Interviewer: An arginine in the target's tail sits ringed by nanobody side chains. The target is a eukaryotic ubiquitin-like domain-containing protein: MLIKVRTLTGKEIELDIEPDYKVHKIKERVEEKEGIPPAQQRLIFGGKQMADDKAASEYNLEGGATLHLVLALRGGR

The starting nanobody, numbered sequentially rather than by an antibody scheme, is: QVQLVESGGGVVQAGGSLRLSCAASGSGVKIFEMAWYRQAPGNVRRLVAAISLVFGDTNYEDSVRGRFTISRDNAENTVSLQMNSLKPEDTAIYYCNVRFLKRGTVHAEDSWGQGTQVTVSS

Predicted starting complex, target first:
Amino acid sequence: MLIKVRTLTGKEIELDIEPDYKVHKIKERVEEKEGIPPAQQRLIFGGKQMADDKAASEYNLEGGATLHLVLALRGGR
Amino acid sequence: QVQLVESGGGVVQAGGSLRLSCAASGSGVKIFEMAWYRQAPGNVRRLVAAISLVFGDTNYEDSVRGRFTISRDNAENTVSLQMNSLKPEDTAIYYCNVRFLKRGTVHAEDSWGQGTQVTVSS
């Protein structure tokens, strides 16, 4: 199914995914296109942050869905 | 392209408090995170605290957890760092940092303030 990942500034990244993809794999597809490591990605659908270990089907993703990408908060060192 | 205005530094005795403020602005960008870093003499600049302007969640360096609080102010793109129970080890130049996206991009850029001196005397 084709989905879009949209940034805070409105840029959209189109992905072709399967319903059994884990969210982490969706983040890997974003990395392949844009070079953002999965650990730096927060994906939001339906107002909720998506968990890496859940499948796309668990969020009821369908073709034409839009996910929102927000970059992860920096950690201290 | 992004403007930062820092305030609130100074000299204080150990056990005292200071409040730092940072206001950020810029056209054609979406500011989504603000943070404070500090640099003590002879050391690298290190993160002190960060806050998401999207979700409001925070991260802190372990040495300041429970003593420092980063928060968003009512003014747009403005954050404060409340520093309580200050120790001489907190003496450093404190820098505001903002992360932003330019329109049509996915990679974050950042910008730094000029820094403000915090000195904690014993």

How do they meet?

Designer: That arginine, R74, meets binder E33, Y37, N97, R99 and D110, while CDR1 and CDR2 cover the target's hydrophobic L8, I44 and V70. All structures and outcomes here are computed, with nothing measured. Each candidate alters the template, the best design so far. Substituted residues are the binder's, and those they touch are the target's.

Interviewer: F55 rests on R42, I44 and V70; T105 grazes T7 and T9. Should F55→W/T105→K go into affinity maturation?

Designer: No; it seems to undermine predicted binding severely. No reliable pose emerges, so contacts cannot explain why, though tryptophan may be too bulky.

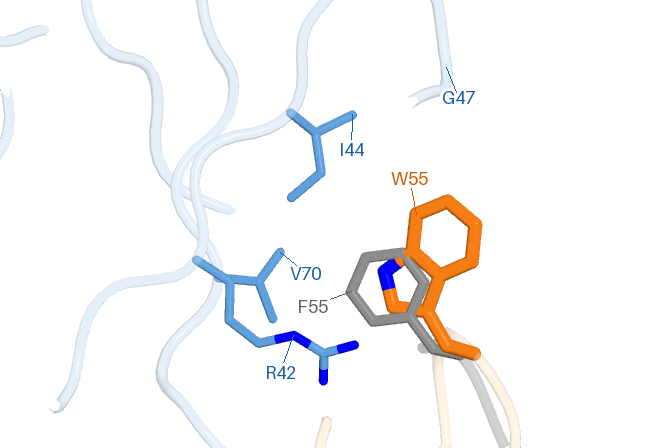
F55→W overlaid on the template pose, old side chain gray, new orange, and target R42, I44 and V70 blue. Dashes in these pictures mark polar contacts in a single prediction; a bond that most other predictions lack is treated as absent in the text.

Interviewer: F32 covers L8 and L71, and D57 forms a salt bridge with R42. How do you rate F32→Y/F55→Q/D57→L?

Designer: Most likely very harmful, with no dependable complex predicted. Making hydrophobic contacts more polar and removing a salt bridge could both contribute.

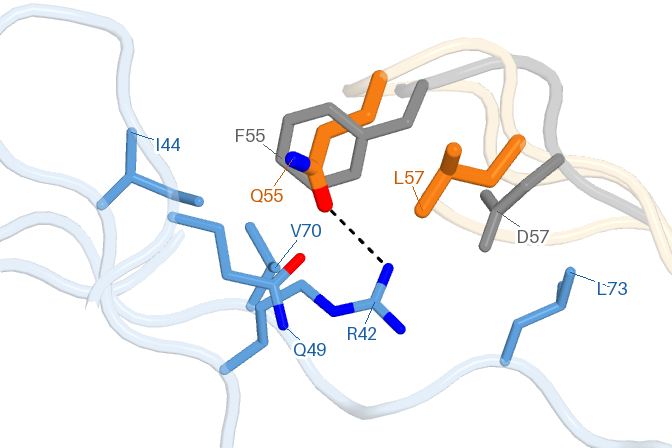
F55→Q/D57→L beside target R42, I44 and V70.

Interviewer: G28 has no steady partner; R99 hydrogen-bonds to A72's backbone and lies against R74. Which way would G28→I/R99→E move binding?

Designer: Sharply downward in the prediction, leaving the placement uncertain. Glutamate looks attractive beside R74, but arginine's backbone bond may matter more than its unfavourable charge.

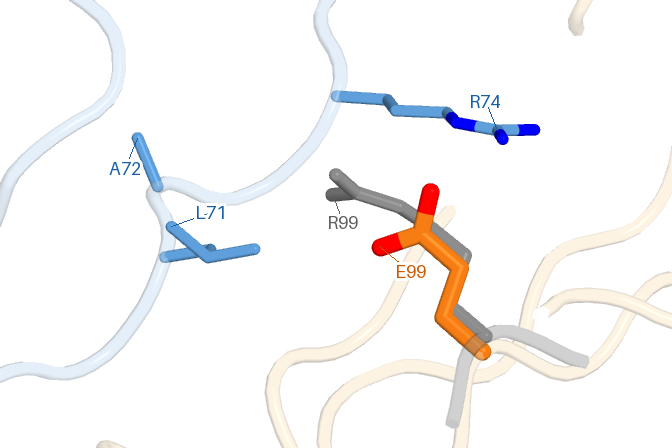
R99→E overlaid on the template pose, near target A72 and R74.

Interviewer: D57 pairs with R42, and L101 touches T9. Briefly, how does D57→F/L101→R change binding?

Designer: It erodes predicted binding badly. Without a trustworthy pose, neither substitution can be singled out.

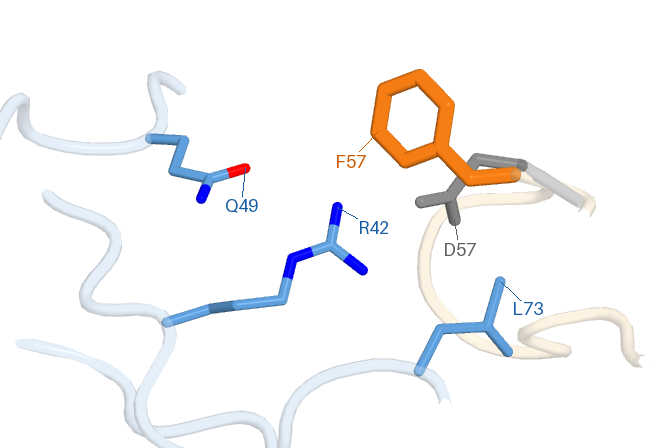
D57→F overlaid on the template pose, near target R42 and L73.

Interviewer: S52 skims R42 and L73; G104 skims T9 and K11. Does S52→H/G104→N favour or disfavour complex formation?

Designer: It is strongly favoured in the model, and this becomes the template. H52 bonds to L71's backbone and rests on L73, while N104 bonds to T9 and K11's backbone. Binder K102 and T105 add bonds to T9 and T7, although binder N59 loses its hold on the tail. Securing two separate stretches of the target probably explains the gain.

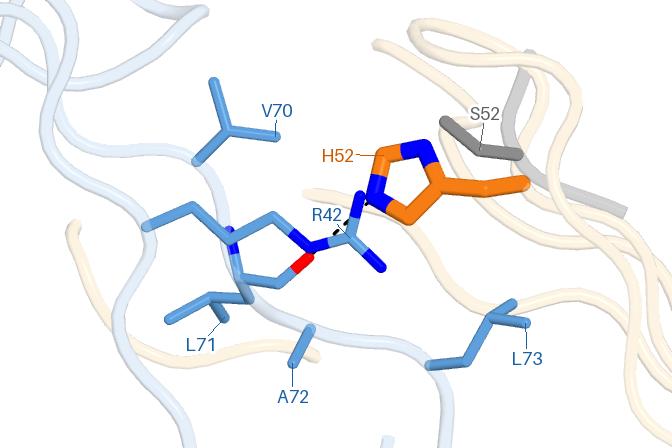
S52→H beside target L71, A72 and L73.

Interviewer: N97 hydrogen-bonds to R74, which R99 also flanks. Should N97→D/R99→Q go forward?

Designer: No; it seems to weaken modelled binding greatly. D97 gains a salt bridge with R74, but Q99 lacks the A72 bond, and binder F32 and V54 leave L8. Better charge pairing apparently cannot repay those losses.

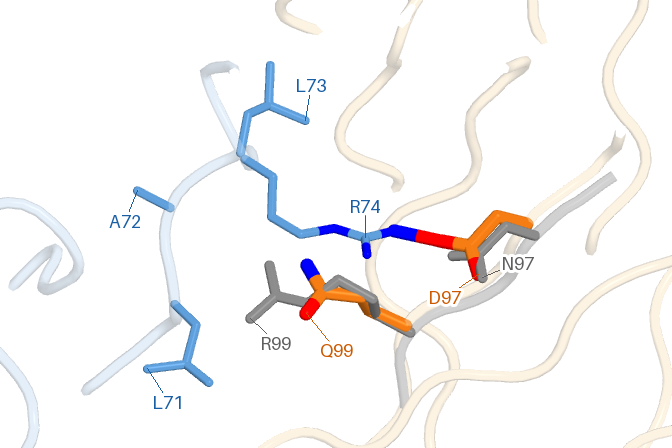
N97→D/R99→Q beside target A72 and R74.

Interviewer: F55 covers the I44 patch, and D110 pairs with R74. Your rating of F55→L/D110→E?

Designer: Most likely neutral for predicted binding, so the template stays. E110 keeps the salt bridge, and L55 keeps R42 and V70 but not I44. Binder D57 trades R42 for L73. Both replacements seem to preserve the essential chemistry.

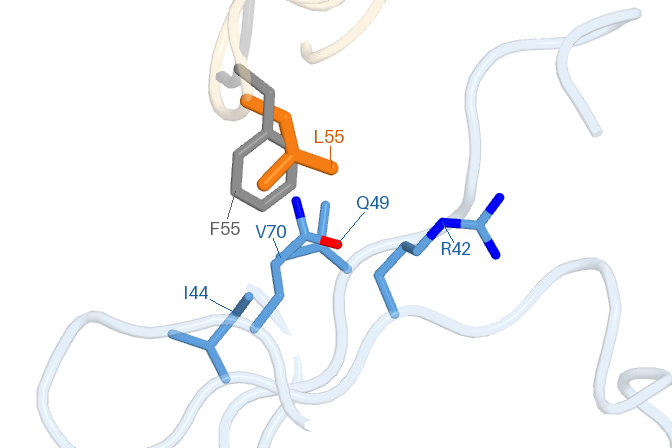
F55→L beside target R42, I44 and V70.

Interviewer: T105 makes backbone hydrogen bonds with T7 and T9; H107 bonds to E34's backbone. Where would T105→Y/H107→Y take binding?

Designer: Far downward, as computed. Y105 only brushes T9, Y107 rests on G35 without the E34 bond, and binder K102 and N104 lose their T9 bonds. The larger rings probably unseat CDR3.

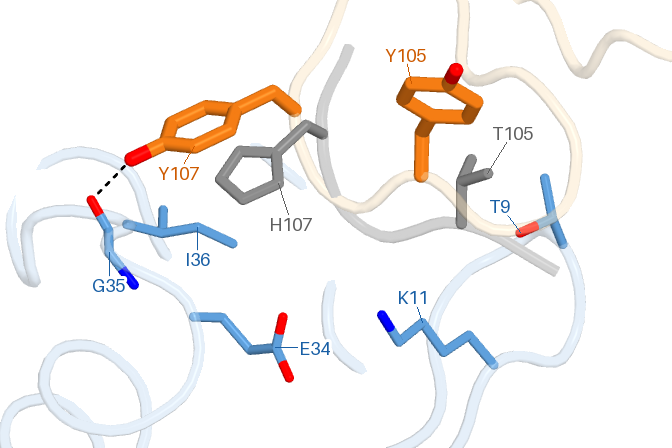
T105→Y/H107→Y beside target T9, E34 and G35.

Interviewer: H52 and R99 bond to the backbones of L71 and A72. What does H52→W/R99→M do to binding?

Designer: It is expected to erode it heavily, and no convincing pose remains. Methionine cannot donate arginine's hydrogen bond, and tryptophan may crowd the tail.

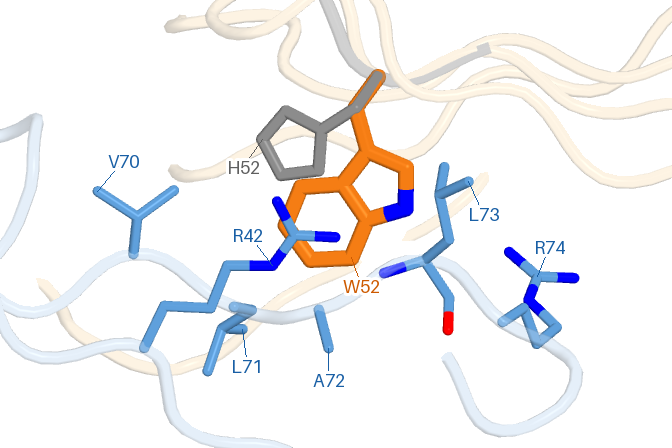
H52→W overlaid on the template pose, near target L71 and L73.

Interviewer: H52 also lies on L73, while V106 nestles among T7, E34 and I36. Is complex formation helped or hindered by H52→D/V106→T?

Designer: Greatly hindered, by prediction, with no settled arrangement. Aspartate cannot replace histidine as a hydrogen-bond donor, and threonine's hydroxyl may suit the pocket poorly.

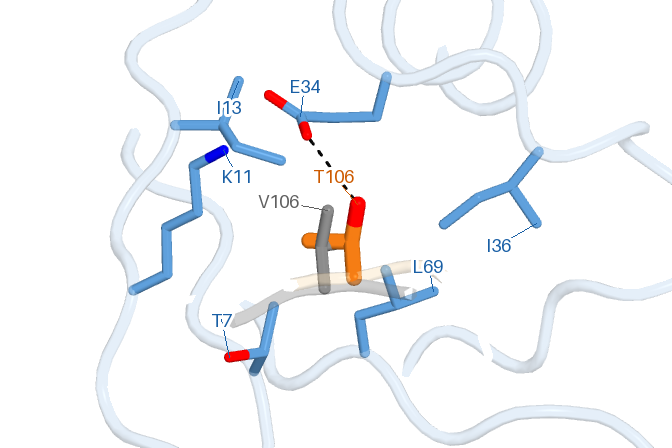
V106→T beside target T7, E34 and I36.

Interviewer: A50 and I51 just reach L73, and D57 pairs with R42. Does A50→Y/I51→T/D57→H belong in maturation?

Designer: No; it seems to undermine computed binding badly. The pose is unresolved, so crowding of the tail by tyrosine is only a guess.

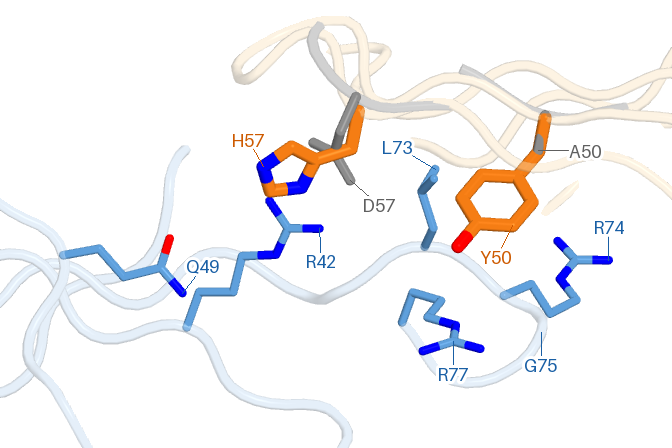
A50→Y/D57→H overlaid on the template pose, near target R42, L73 and R74.

Interviewer: E33 touches L73 and bonds to R74's backbone, R99 holds A72, and V106 sits against I36. How would you rate E33→S/R99→F/V106→Y?

Designer: Very harmful, most likely; the prediction finds no credible complex. Two side chains that bond to the tail are gone, and tyrosine may overfill valine's pocket.

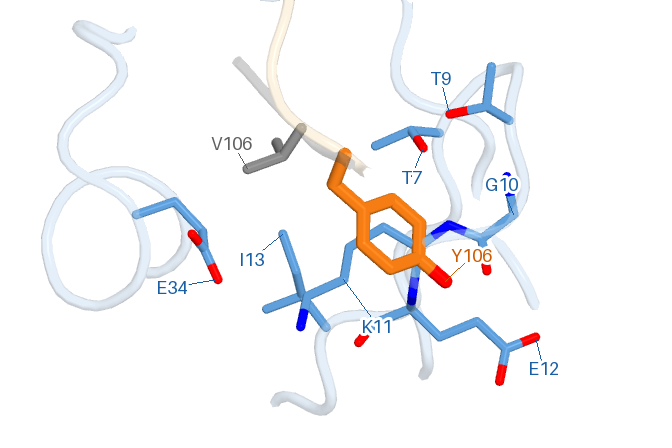
V106→Y overlaid on the template pose, near target T7, K11 and E34.

Interviewer: D57 has its R42 salt bridge, and V106 touches T7, E34 and I36. Which way does D57→E/V106→I move binding?

Designer: Upward in the model, giving a new template. I106 keeps valine's contacts and reaches L69, while E57 gives up the bridge to lie on L73. The extra carbon at 106 plausibly fills the pocket better, though either substitution could be responsible.

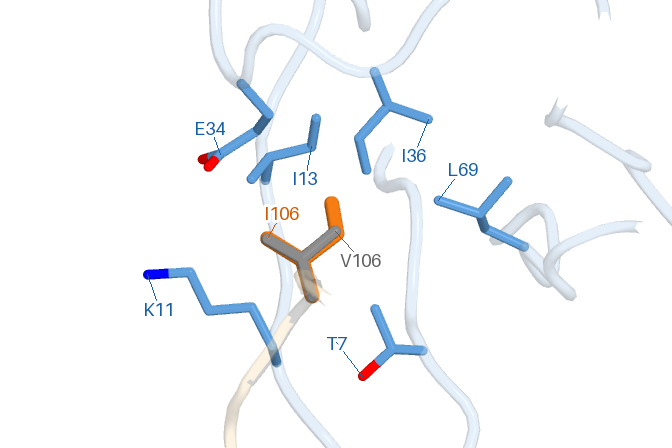
V106→I beside target T7, I36 and L69.

Interviewer: H52 now contacts L71, A72 and L73; F55 still covers R42, I44 and V70. In short, how does H52→S/F55→M affect binding?

Designer: It erodes predicted binding sharply. S52 hardly reaches L73, and M55 keeps only I44. Binder N59 regains the tail, but CDR3 loses bonds to T9, suggesting that the loosening spreads.

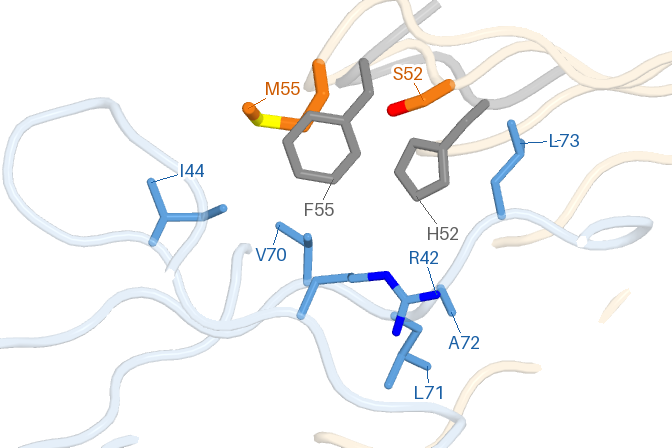
H52→S/F55→M beside target I44, V70, L71 and L73.

Interviewer: F32 covers L8 and L71, N59 grazes L73, and R99 holds A72. Is the complex favoured or disfavoured by F32→D/N59→G/R99→F?

Designer: Strongly disfavoured, as modelled, with no reliable placement. A charge against two leucines is probably costly, as is losing arginine's hydrogen bond.

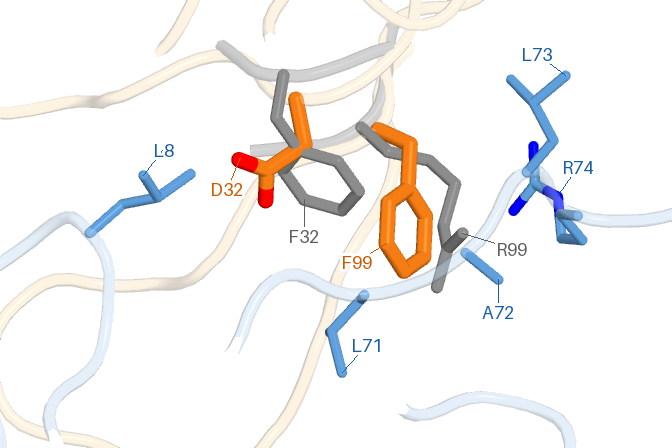
F32→D/R99→F overlaid on the template pose, near target L8, L71 and R74.

Interviewer: F55 sits on the I44 patch, and E57 on L73. Should F55→Y/E57→R advance?

Designer: No; predicted binding seems much weaker. Y55 loses I44, and R57 only skims Q49, L73 and R77. Added positive charge may sit badly on this arginine-rich surface.

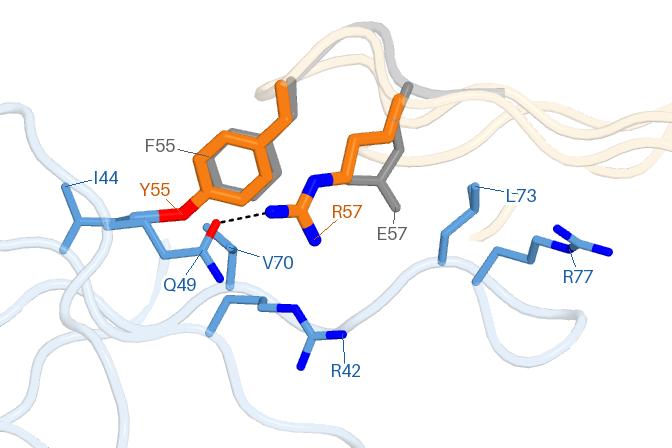
F55→Y/E57→R beside target R42, I44, L73 and R77.

Interviewer: F55 touches R42, I44 and V70, while N59 and R103 merely brush L73 and T9, respectively. Your rating of F55→L/N59→H/R103→I?

Designer: Most likely beneficial to modelled binding, and it becomes the template. H59 bonds to G75's backbone and lies against G75 and G76. L55 keeps R42 and V70, and I103 stays peripheral. The added tail contacts are a plausible cause, but no candidate isolates them.

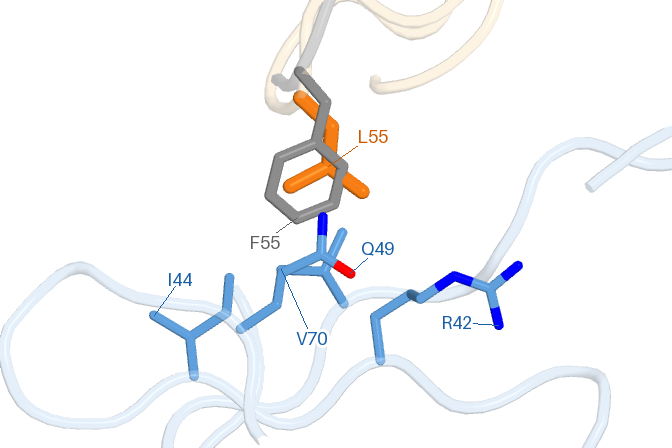
F55→L with target R42, I44, Q49 and V70.

Interviewer: H52 and H59 bond to the backbones of L71 and G75. In what direction would H52→Y/H59→Y move binding?

Designer: Steeply downward, by prediction, without a dependable pose. Tyrosine is probably too long to reproduce histidine's bonding geometry at one or both positions.

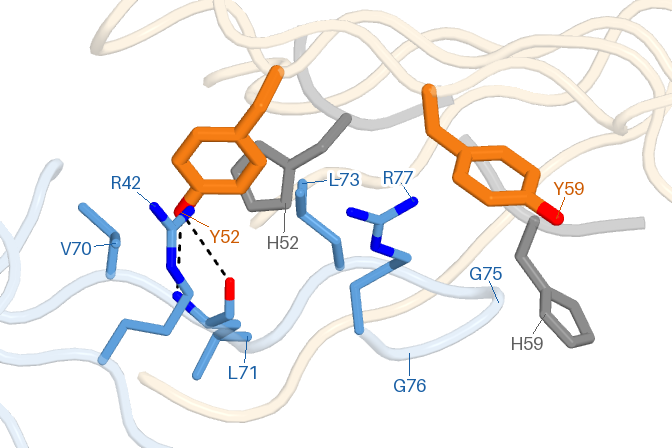
H52→Y/H59→Y beside target L71, L73, G75 and G76.

Interviewer: Which design comes out best?

Designer: The one carrying S52→H/F55→L/D57→E/N59→H/R103→I/G104→N/V106→I. It has a confidently modelled interface and is predicted to bind far better than the start: QVQLVESGGGVVQAGGSLRLSCAASGSGVKIFEMAWYRQAPGNVRRLVAAIHLVLGETHYEDSVRGRFTISRDNAENTVSLQMNSLKPEDTAIYYCNVRFLKINTIHAEDSWGQGTQVTVSS

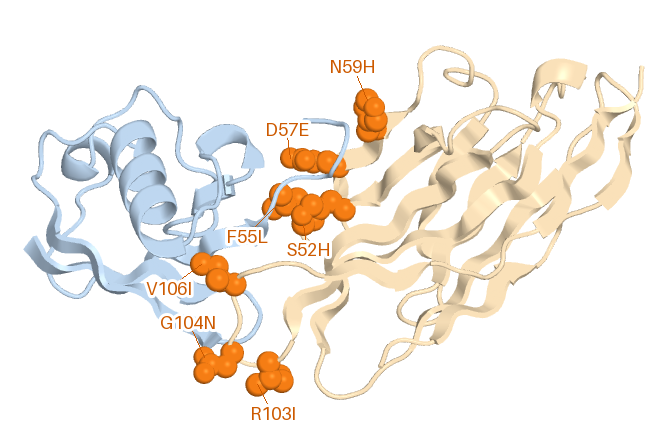
The final complex, target pale blue and binder pale orange, with side chains that differ from the start as orange spheres.

Interviewer: What does this target want from a binder?

Designer: The predictions favour holding its tail along the backbone, through binder E33, H52, H59 and R99, while Y37, N97 and an acid at 110 engage target R74. Glycines such as the target's G75 offer no side chain, so backbone bonds are a natural way to hold them.

They also favour hydrophobic side chains of fitting size: F32 over target L8 and L71, leucine or phenylalanine at 55 against V70, and isoleucine or valine at 106 beside I36. Binder residues 102, 104, 105 and 107 secure CDR3 with hydrogen bonds around target T9 and E34. The salt bridge to R42 appears dispensable.

They argue against replacing H52 or R99, adding larger aromatics at 105 to 107, or putting polar groups on the hydrophobic contacts. Those substitutions always come with others, so each warning is an inference.